The target is a polymerase X family protein from the Parcubacteria group.

Target sequence: MVDYAINREIAELFRQKAEQFRSKQGESSFFRARAYTRAADAIDHLEESLSDMYRRSWIAGMQKIDGIGPRIARDIERELVRRGITR

Starting nanobody binder, numbered sequentially along its chain: DVQLQESGGGLVQAGGSLRLSCAASGSLSNFYATGWWRQAPGKEREFVARIDNNGNINLADSVKGRFTISIDSAENTLALQMNRLKPEDTAVYYCFAVTKRFYWGQGTQVTVSS

Folding the sequences together gives this model.
């Protein structure tokens, strides 16, 4: 079975990041919160685990997903590496 | 729905140890993964440790060699043994569990004084 658990873990972490930005004032914080929310939703709709995707294509593959830009892709990579997931 | 309840937090001197427990209302053997996050004041929540349904364990680099994660299937509890605690380990610790949905508990405070 594909390990979708990592997707749920990273999506929820991103929802927590979004909540943190929502509690801050400023236009930049608003757009950051929206970006992390969109990323979490995109991750939840993936039909492949982020770990398998990373092993295949590194962060370049993740950046092709609508809602996942360079900053978000680096955040995903960091969370995967923290968990010992490498190519 | 799964309900999770952490316990075992408290105040401890640097170099000391604590054991956190997490009781679950559903069977932990049915989870795809379970583990711990933590959140220090003013910081984002961060990954600490996880164990998946194949028994694979992942630990954050900052806690490797000091923290141990385990599941007691008979007691249906998740544990985090924390040794050689440092002031930077001070945080609210949350257990989590993953099925098709993500669940977490209310958190338990760990305070490490120097």
């Amino acid at each position: 079975m594909v390990d979708y658990a990592i997707n749920r873990e990273i999506a929820e972490l991103f929802r927590q990041k979004a909540e943190q930005f929502r509690s801050k004032q400023g236009e930049s914080s608003f757009f950051r919160a929206r970006a992390y929310t969109r990323a979490a939703d995109a991750i939840d709709h993936l039909e492949e685990s982020l770990s398998d995707m990373y092993r295949r294509s590194w962060i370049a593959g993740m950046q092709k997903i609508d809602g996942i830009g360079p900053r978000i892709a680096r955040d995903i990579e960091r969370e995967l590496v923290r968990r010992g997931i490498t190519r | 729905d799964v309900q999770l309840q952490e316990s075992g937090g408290g105040l401890v001197q640097a170099g000391g140890s604590l054991r956190l427990s997490c009781a679950a209302s559903g069977s932990l053997s049915n989870f795809y993964a379970t583990g711990w996050w933590r959140q220090a004041p003013g910081k984002e929540r961060e990954f600490v440790a996880r164990i998946d349904n194949n028994g694979n364990i992942n630990l954050a680099d900052s806690v490797k060699g000091r923290f141990t994660i385990s599941i007691d299937s008979a007691e249906n509890t998740l544990a985090l043994q924390m040794n050689r605690l440092k002031p930077e380990d001070t945080a609210v610790y949350y257990c989590f569990a993953v099925t098709k949905r993500f669940y977490w508990g209310q958190g338990t405070q760990v305070t490490v004084s120097s």

All structures and binding effects here are computed rather than measured, and they may be mistaken.

Q: Is the binder predicted to attach better after K100R+F102V?

A: No, it is predicted to attach far less well. Both replacements lie in the binder's CDR3 loop, where F102 rests against the target's E9 and E12, and K100 grazes the target's R8. The variant has no reliable pose. Valine may be too short to cover the surface that phenylalanine does, though the arginine could also contribute.

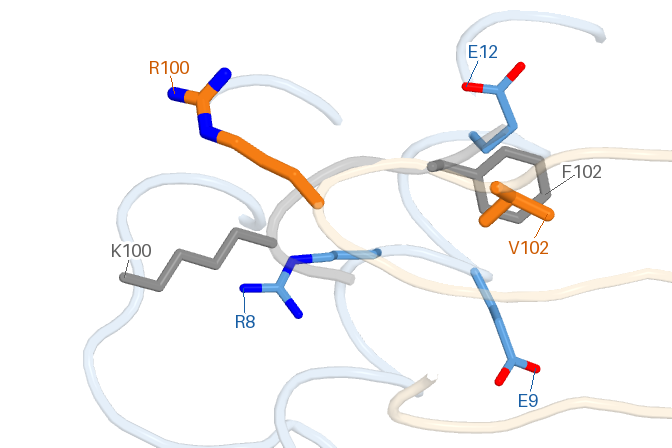
K100R+F102V near the target's R8, E9 and E12, with old side chains in gray, new ones in orange and target residues in blue. Dashes in these pictures mark polar contacts in a single prediction; the text counts only contacts that most of the models share.

Q: Before we order L59P+F102L, is it expected to hurt binding?

A: No, it is predicted to help greatly, and both replacements are carried forward. Where F102 lies on the target's E9 and E12, L102 lies on E12, L13 and Q16, and its backbone hydrogen-bonds to Q16. Leucine plausibly suits this stretch of helix, which offers another leucine and the carbon stems of polar side chains. In CDR2, position 59 only trades a light touch on the target's R82 for one on R83.

The pose also shifts. The binder's Y32 gains the target's R8, and its framework W37 and F47 gain R82. The binder's W37 leaves the target's E12, V98 leaves A5, and E44 loses its salt bridge to K17. Neither replacement can take the credit alone.

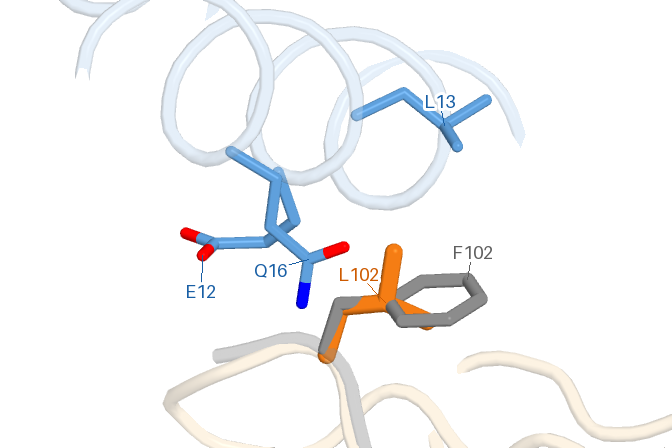
F102L beside the target's E12, L13 and Q16, with the old binder laid onto the new pose.

Q: Would Y32L+L102M be preferred over the best design so far?

A: No, the best design so far is predicted to bind better. In CDR1, L32 keeps the tyrosine's contacts with the target's A5 and R8 and adds D3. M102 still covers the target's E12 and L13 but loses Q16, hydrogen bond included. The binder's N58 also leaves the target's I85, and V98 leaves E12, although D52 escapes the like charge of D3. The loss of Q16 is a plausible cause, but it is not isolated.

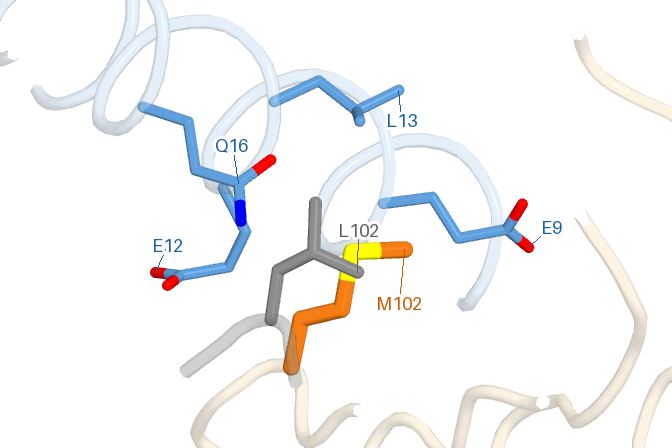
L102M with the target's E9, E12, L13 and Q16.

Q: Would P59A+V98A disrupt the modelled binding?

A: Yes, severely. The binder's P59 only brushes the target's R83, but V98, in CDR3, sits against the target's R8, E9 and E12. No dependable pose emerges for the variant. Alanine probably leaves a gap where valine meets those side chains, and removing proline may also loosen the backbone.

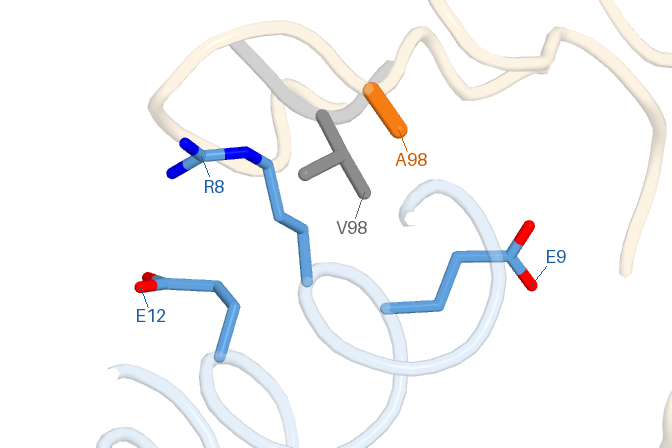
V98A with the target's R8, E9 and E12.

Q: True or false: N58Q+K100Y strengthens predicted binding.

A: False; predicted binding gets much weaker, and the binder adopts a different pose. Its CDR2 residue N58 rests on the target's I85, whereas the longer Q58 merely skims R83. The backbone hydrogen bond from binder position 100 moves from the target's R8 to R78. The contacts do not reveal which replacement drives this rearrangement.

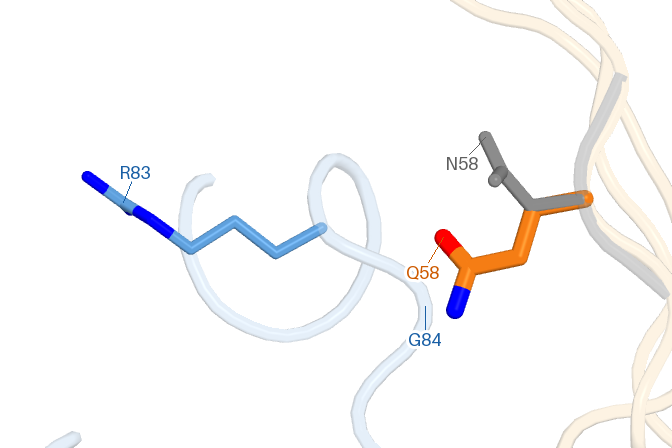
N58Q near the target's R83 and G84, with the old binder laid onto the new pose.

Q: Following Y32E+R101W, how does the binder compare with the best design so far?

A: It is predicted to bind far worse, with no trustworthy placement. The binder's Y32 lays its ring against the target's A5 and R8. Glutamate might pair with R8, but it gives up that broad surface. In CDR3, R101W removes a positive charge at the edge of the target's E12 and adds bulk. Either could be costly.

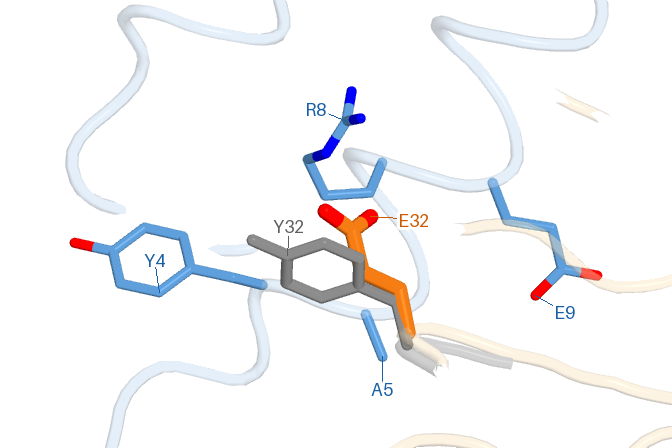
Y32E with the target's Y4, A5, R8 and E9, the variant laid onto the earlier design's pose.

Q: Does R50Y+D52L make the modelled binder attach better?

A: No, it is predicted to attach much less well, and its pose is uncertain. In CDR2, R50 forms a salt bridge with the target's E9, while D52 touches the target's A5. Both sit near like charges on the target, R83 and D3 respectively. Neutral side chains remove those repulsions but also the salt bridge, which may matter more.

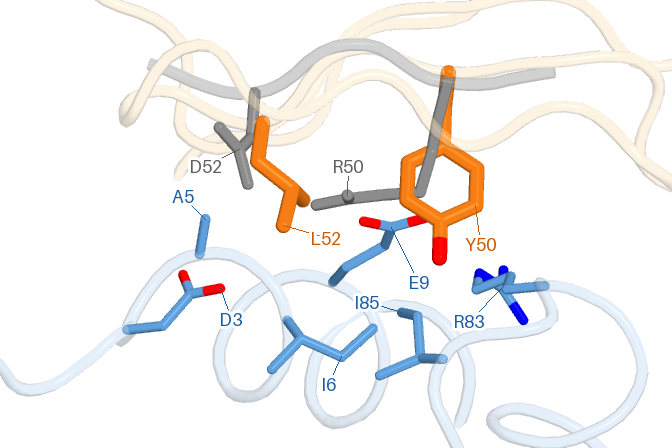
R50Y+D52L among the target's D3, A5, E9 and R83, the variant laid onto the earlier design's pose.

Q: Should we expect Y32K+N56G to hurt binding?

A: Yes, predicted binding suffers badly, and no convincing complex forms. Lysine replaces the binder's ring on the target's A5 and R8 with a positive charge that R8 could repel. The binder's N56 has only a marginal contact with the target's D3, but glycine there may make CDR2 floppier.

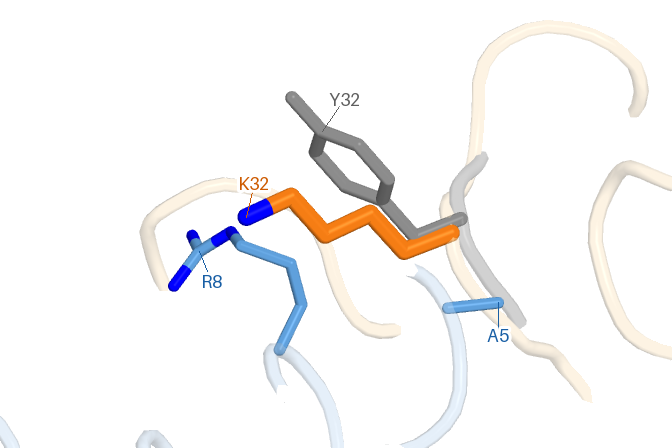
Y32K beside the target's A5 and R8, the variant laid onto the earlier design's pose.

Q: Would R50H+L102S be the preferred binder for this target?

A: No, the best design so far is predicted to bind far better. Histidine is shorter than the binder's R50 and mostly uncharged, so it is unlikely to preserve the salt bridge to the target's E9. Serine offers little of L102's nonpolar surface to the target's E12, L13 and Q16. The variant cannot be placed with confidence, and either loss might account for that.

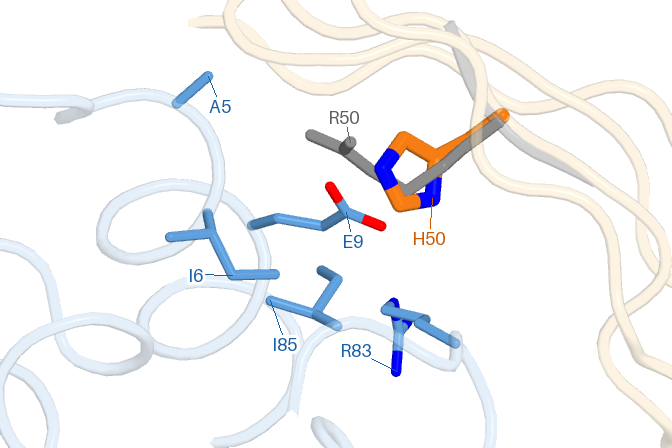
R50H near the target's I6, E9 and R83, the variant laid onto the earlier design's pose.

Q: Is N54R+F96N predicted to disrupt binding?

A: Yes, and heavily, leaving no reliable pose. The binder's N54, in CDR2, just reaches the target's D3, which an arginine could in principle attract. But F96, at the base of CDR3, presses on the target's E9. Exchanging that ring for a small polar group may cost both the contact and support for the loop.

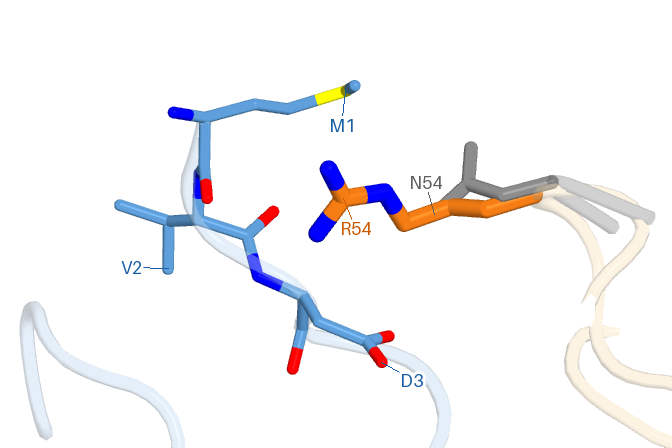
N54R near the target's M1, V2 and D3, the variant laid onto the earlier design's pose.

Q: True or false: Y32W+D52E strengthens predicted binding.

A: True, predicted binding improves, and both replacements are carried forward. W32 keeps the target's A5 and R8 and extends to D3. E52 keeps the target's A5 and, though still negative, no longer sits close to D3. In the binder's framework, W37 gains the target's R83 and R45 gains a backbone hydrogen bond with R82. The binder's R50 stops packing against the target's E9 but keeps the salt bridge.

A broader ring and less repulsion are both plausible benefits. Reaching the target's D3 is no guarantee, however, since the variant with L32 also does so.

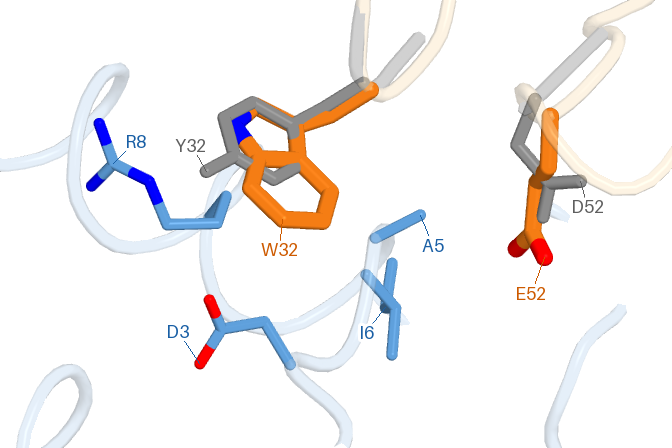
Y32W+D52E with the target's D3, A5, I6 and R8.

Q: With N53L+T99K, how does the binder compare with the best design so far?

A: It is predicted to bind much worse, and its placement is unresolved. The binder's N53 and T99 only graze the target's A5 and R8 respectively, so lost contacts explain little. Lysine might be repelled by R8, or either replacement might reshape its loop.

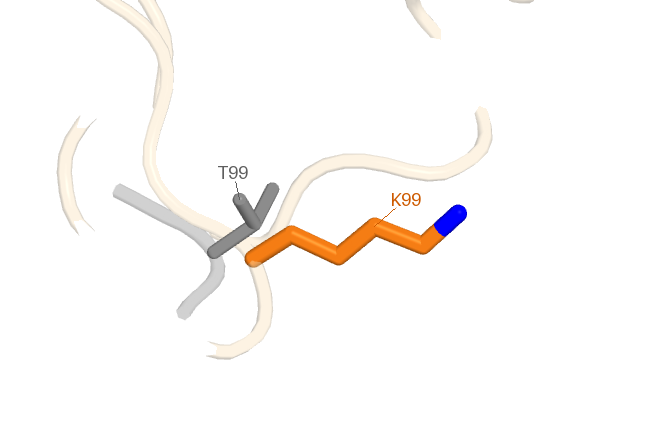
T99K, with no target residue close enough to be drawn.

Q: Is the binder expected to attach better after E52D+V98T?

A: No, far less well, with no dependable pose. The binder's E52 rests on the target's A5, and returning to aspartate may restore the repulsion with D3. Threonine keeps the shape of V98 but puts a hydroxyl where valine meets the target's R8 and E9. Because earlier designs do hold a pose with D52, suspicion leans toward the threonine.

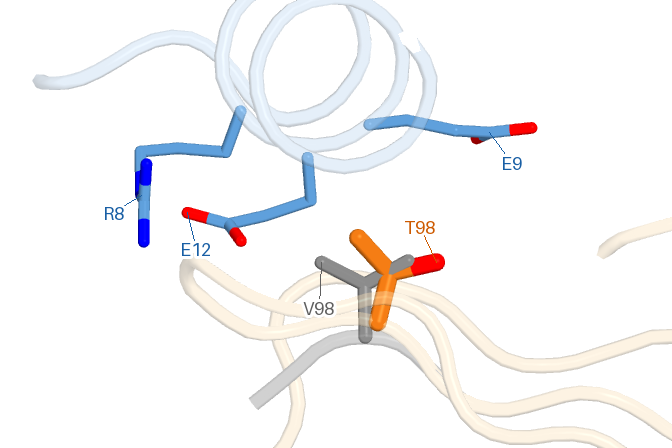
V98T with the target's R8, E9 and E12, the variant laid onto the earlier design's pose.

Q: If we order N53D+R101Y, should we expect binding to suffer?

A: Yes, it is predicted to suffer greatly, and no clear pose is found. The binder's N53 is at the fringe of the target's A5, and R101 at the fringe of E12, so direct contacts say little. Both replacements make the binder more negative, which may be unwelcome near the target's acidic D3, E9 and E12.

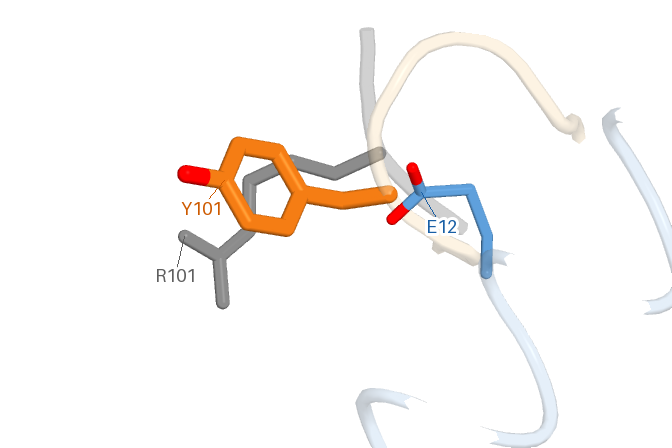
R101Y beside the target's E12, the variant laid onto the earlier design's pose.

Q: Would R50N+L102F be preferred for engaging the target?

A: No, the best design so far is predicted to bind much better, and the variant's pose is unreliable. Asparagine cannot reproduce the salt bridge from the binder's R50 to the target's E9. Phenylalanine at binder position 102 permits a pose in the starting design, but without the contacts that leucine makes with the target's L13 and Q16. Both replacements may therefore contribute.

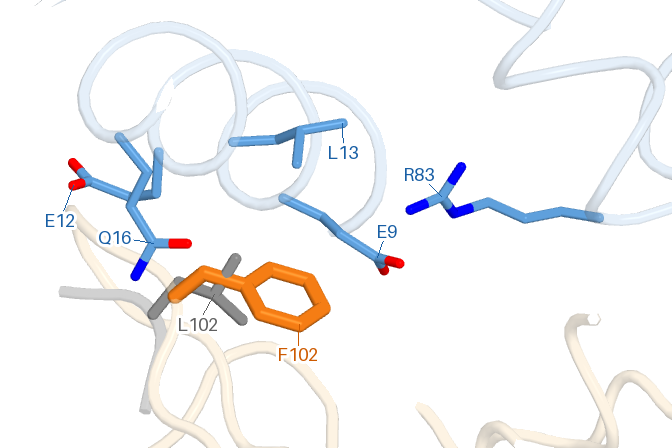
L102F near the target's E12, L13 and Q16, the variant laid onto the earlier design's pose.

Q: Would N58V+V98T disturb binding in the model?

A: Yes, drastically, leaving no credible complex. Valine at binder position 58 looks chemically compatible with the target's I85, which N58 touches. V98T again puts a polar group at the contact with the target's R8 and E9. Its appearance in another poor variant suggests that position 98 prefers a nonpolar side chain, although it is never tested alone.

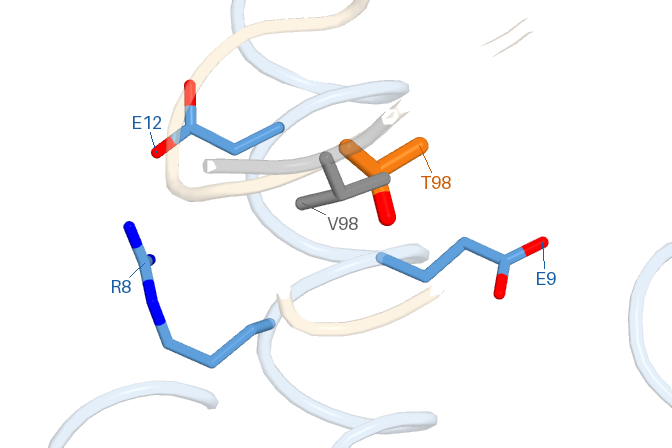
V98T against the target's R8, E9 and E12, the variant laid onto the earlier design's pose.

Q: True or false: A33L+L102P strengthens predicted binding.

A: False; predicted binding becomes far weaker, with no settled pose. The binder's A33, in CDR1, lies at the margin of the target's E9, where leucine may crowd its neighbors. Proline at binder position 102 has less reach toward the target's E12 and L13, and its constrained backbone could upset the hydrogen bond to Q16.

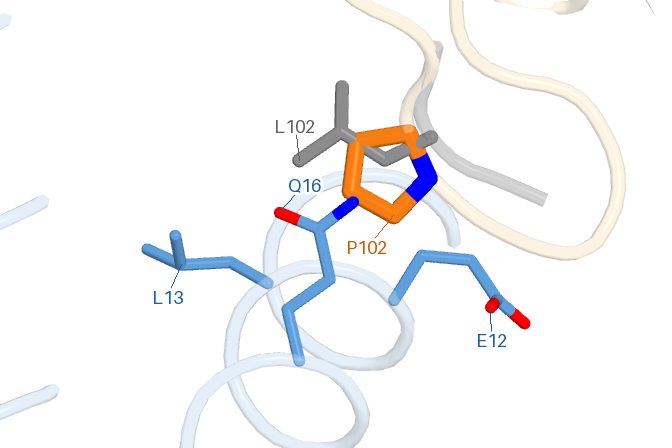
L102P with the target's E12, L13 and Q16, the variant laid onto the earlier design's pose.

The best design overall carries Y32W+D52E+L59P+F102L. It is predicted to bind far better than the starting design, with a confidently modelled interface.

Final sequence: DVQLQESGGGLVQAGGSLRLSCAASGSLSNFWATGWWRQAPGKEREFVARIENNGNINPADSVKGRFTISIDSAENTLALQMNRLKPEDTAVYYCFAVTKRLYWGQGTQVTVSS

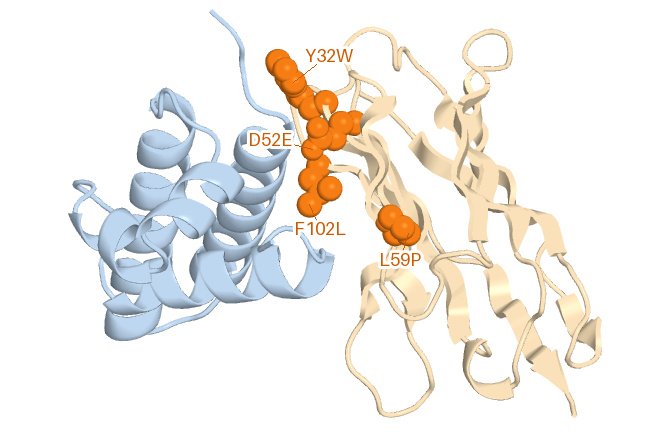
The whole final complex, with the target in pale blue, the binder in pale orange and side chains that differ from the start as orange spheres.

So what does this target want? Along its helix from A5 to Q16, the predictions favor nonpolar side chains of the appropriate size. The binder's W32 covers the target's A5 and R8, F96 meets E9, V98 meets R8 and E9, and L102 spans E12, L13 and Q16. They also favor arginine at binder position 50 to pair with the target's E9, and glutamate at 52, clear of the target's D3. Hydrogen bonds link the binder's K100 to the target's R8, and its L102 and W104 to Q16.

At the other end of the target's chain, the favored design lays the binder's aromatic W37 and F47 on R82 and R83, and its N58 on I85. The binder's E44 and D61 form salt bridges with the target's R78 and R87.

The predictions argue against charge at binder position 32, small or polar side chains at 96, 98 and 102, and the loss of R50. Even lightly contacting loop positions appear risky to change. Since every trial pairs two replacements, these preferences remain inferences about each position.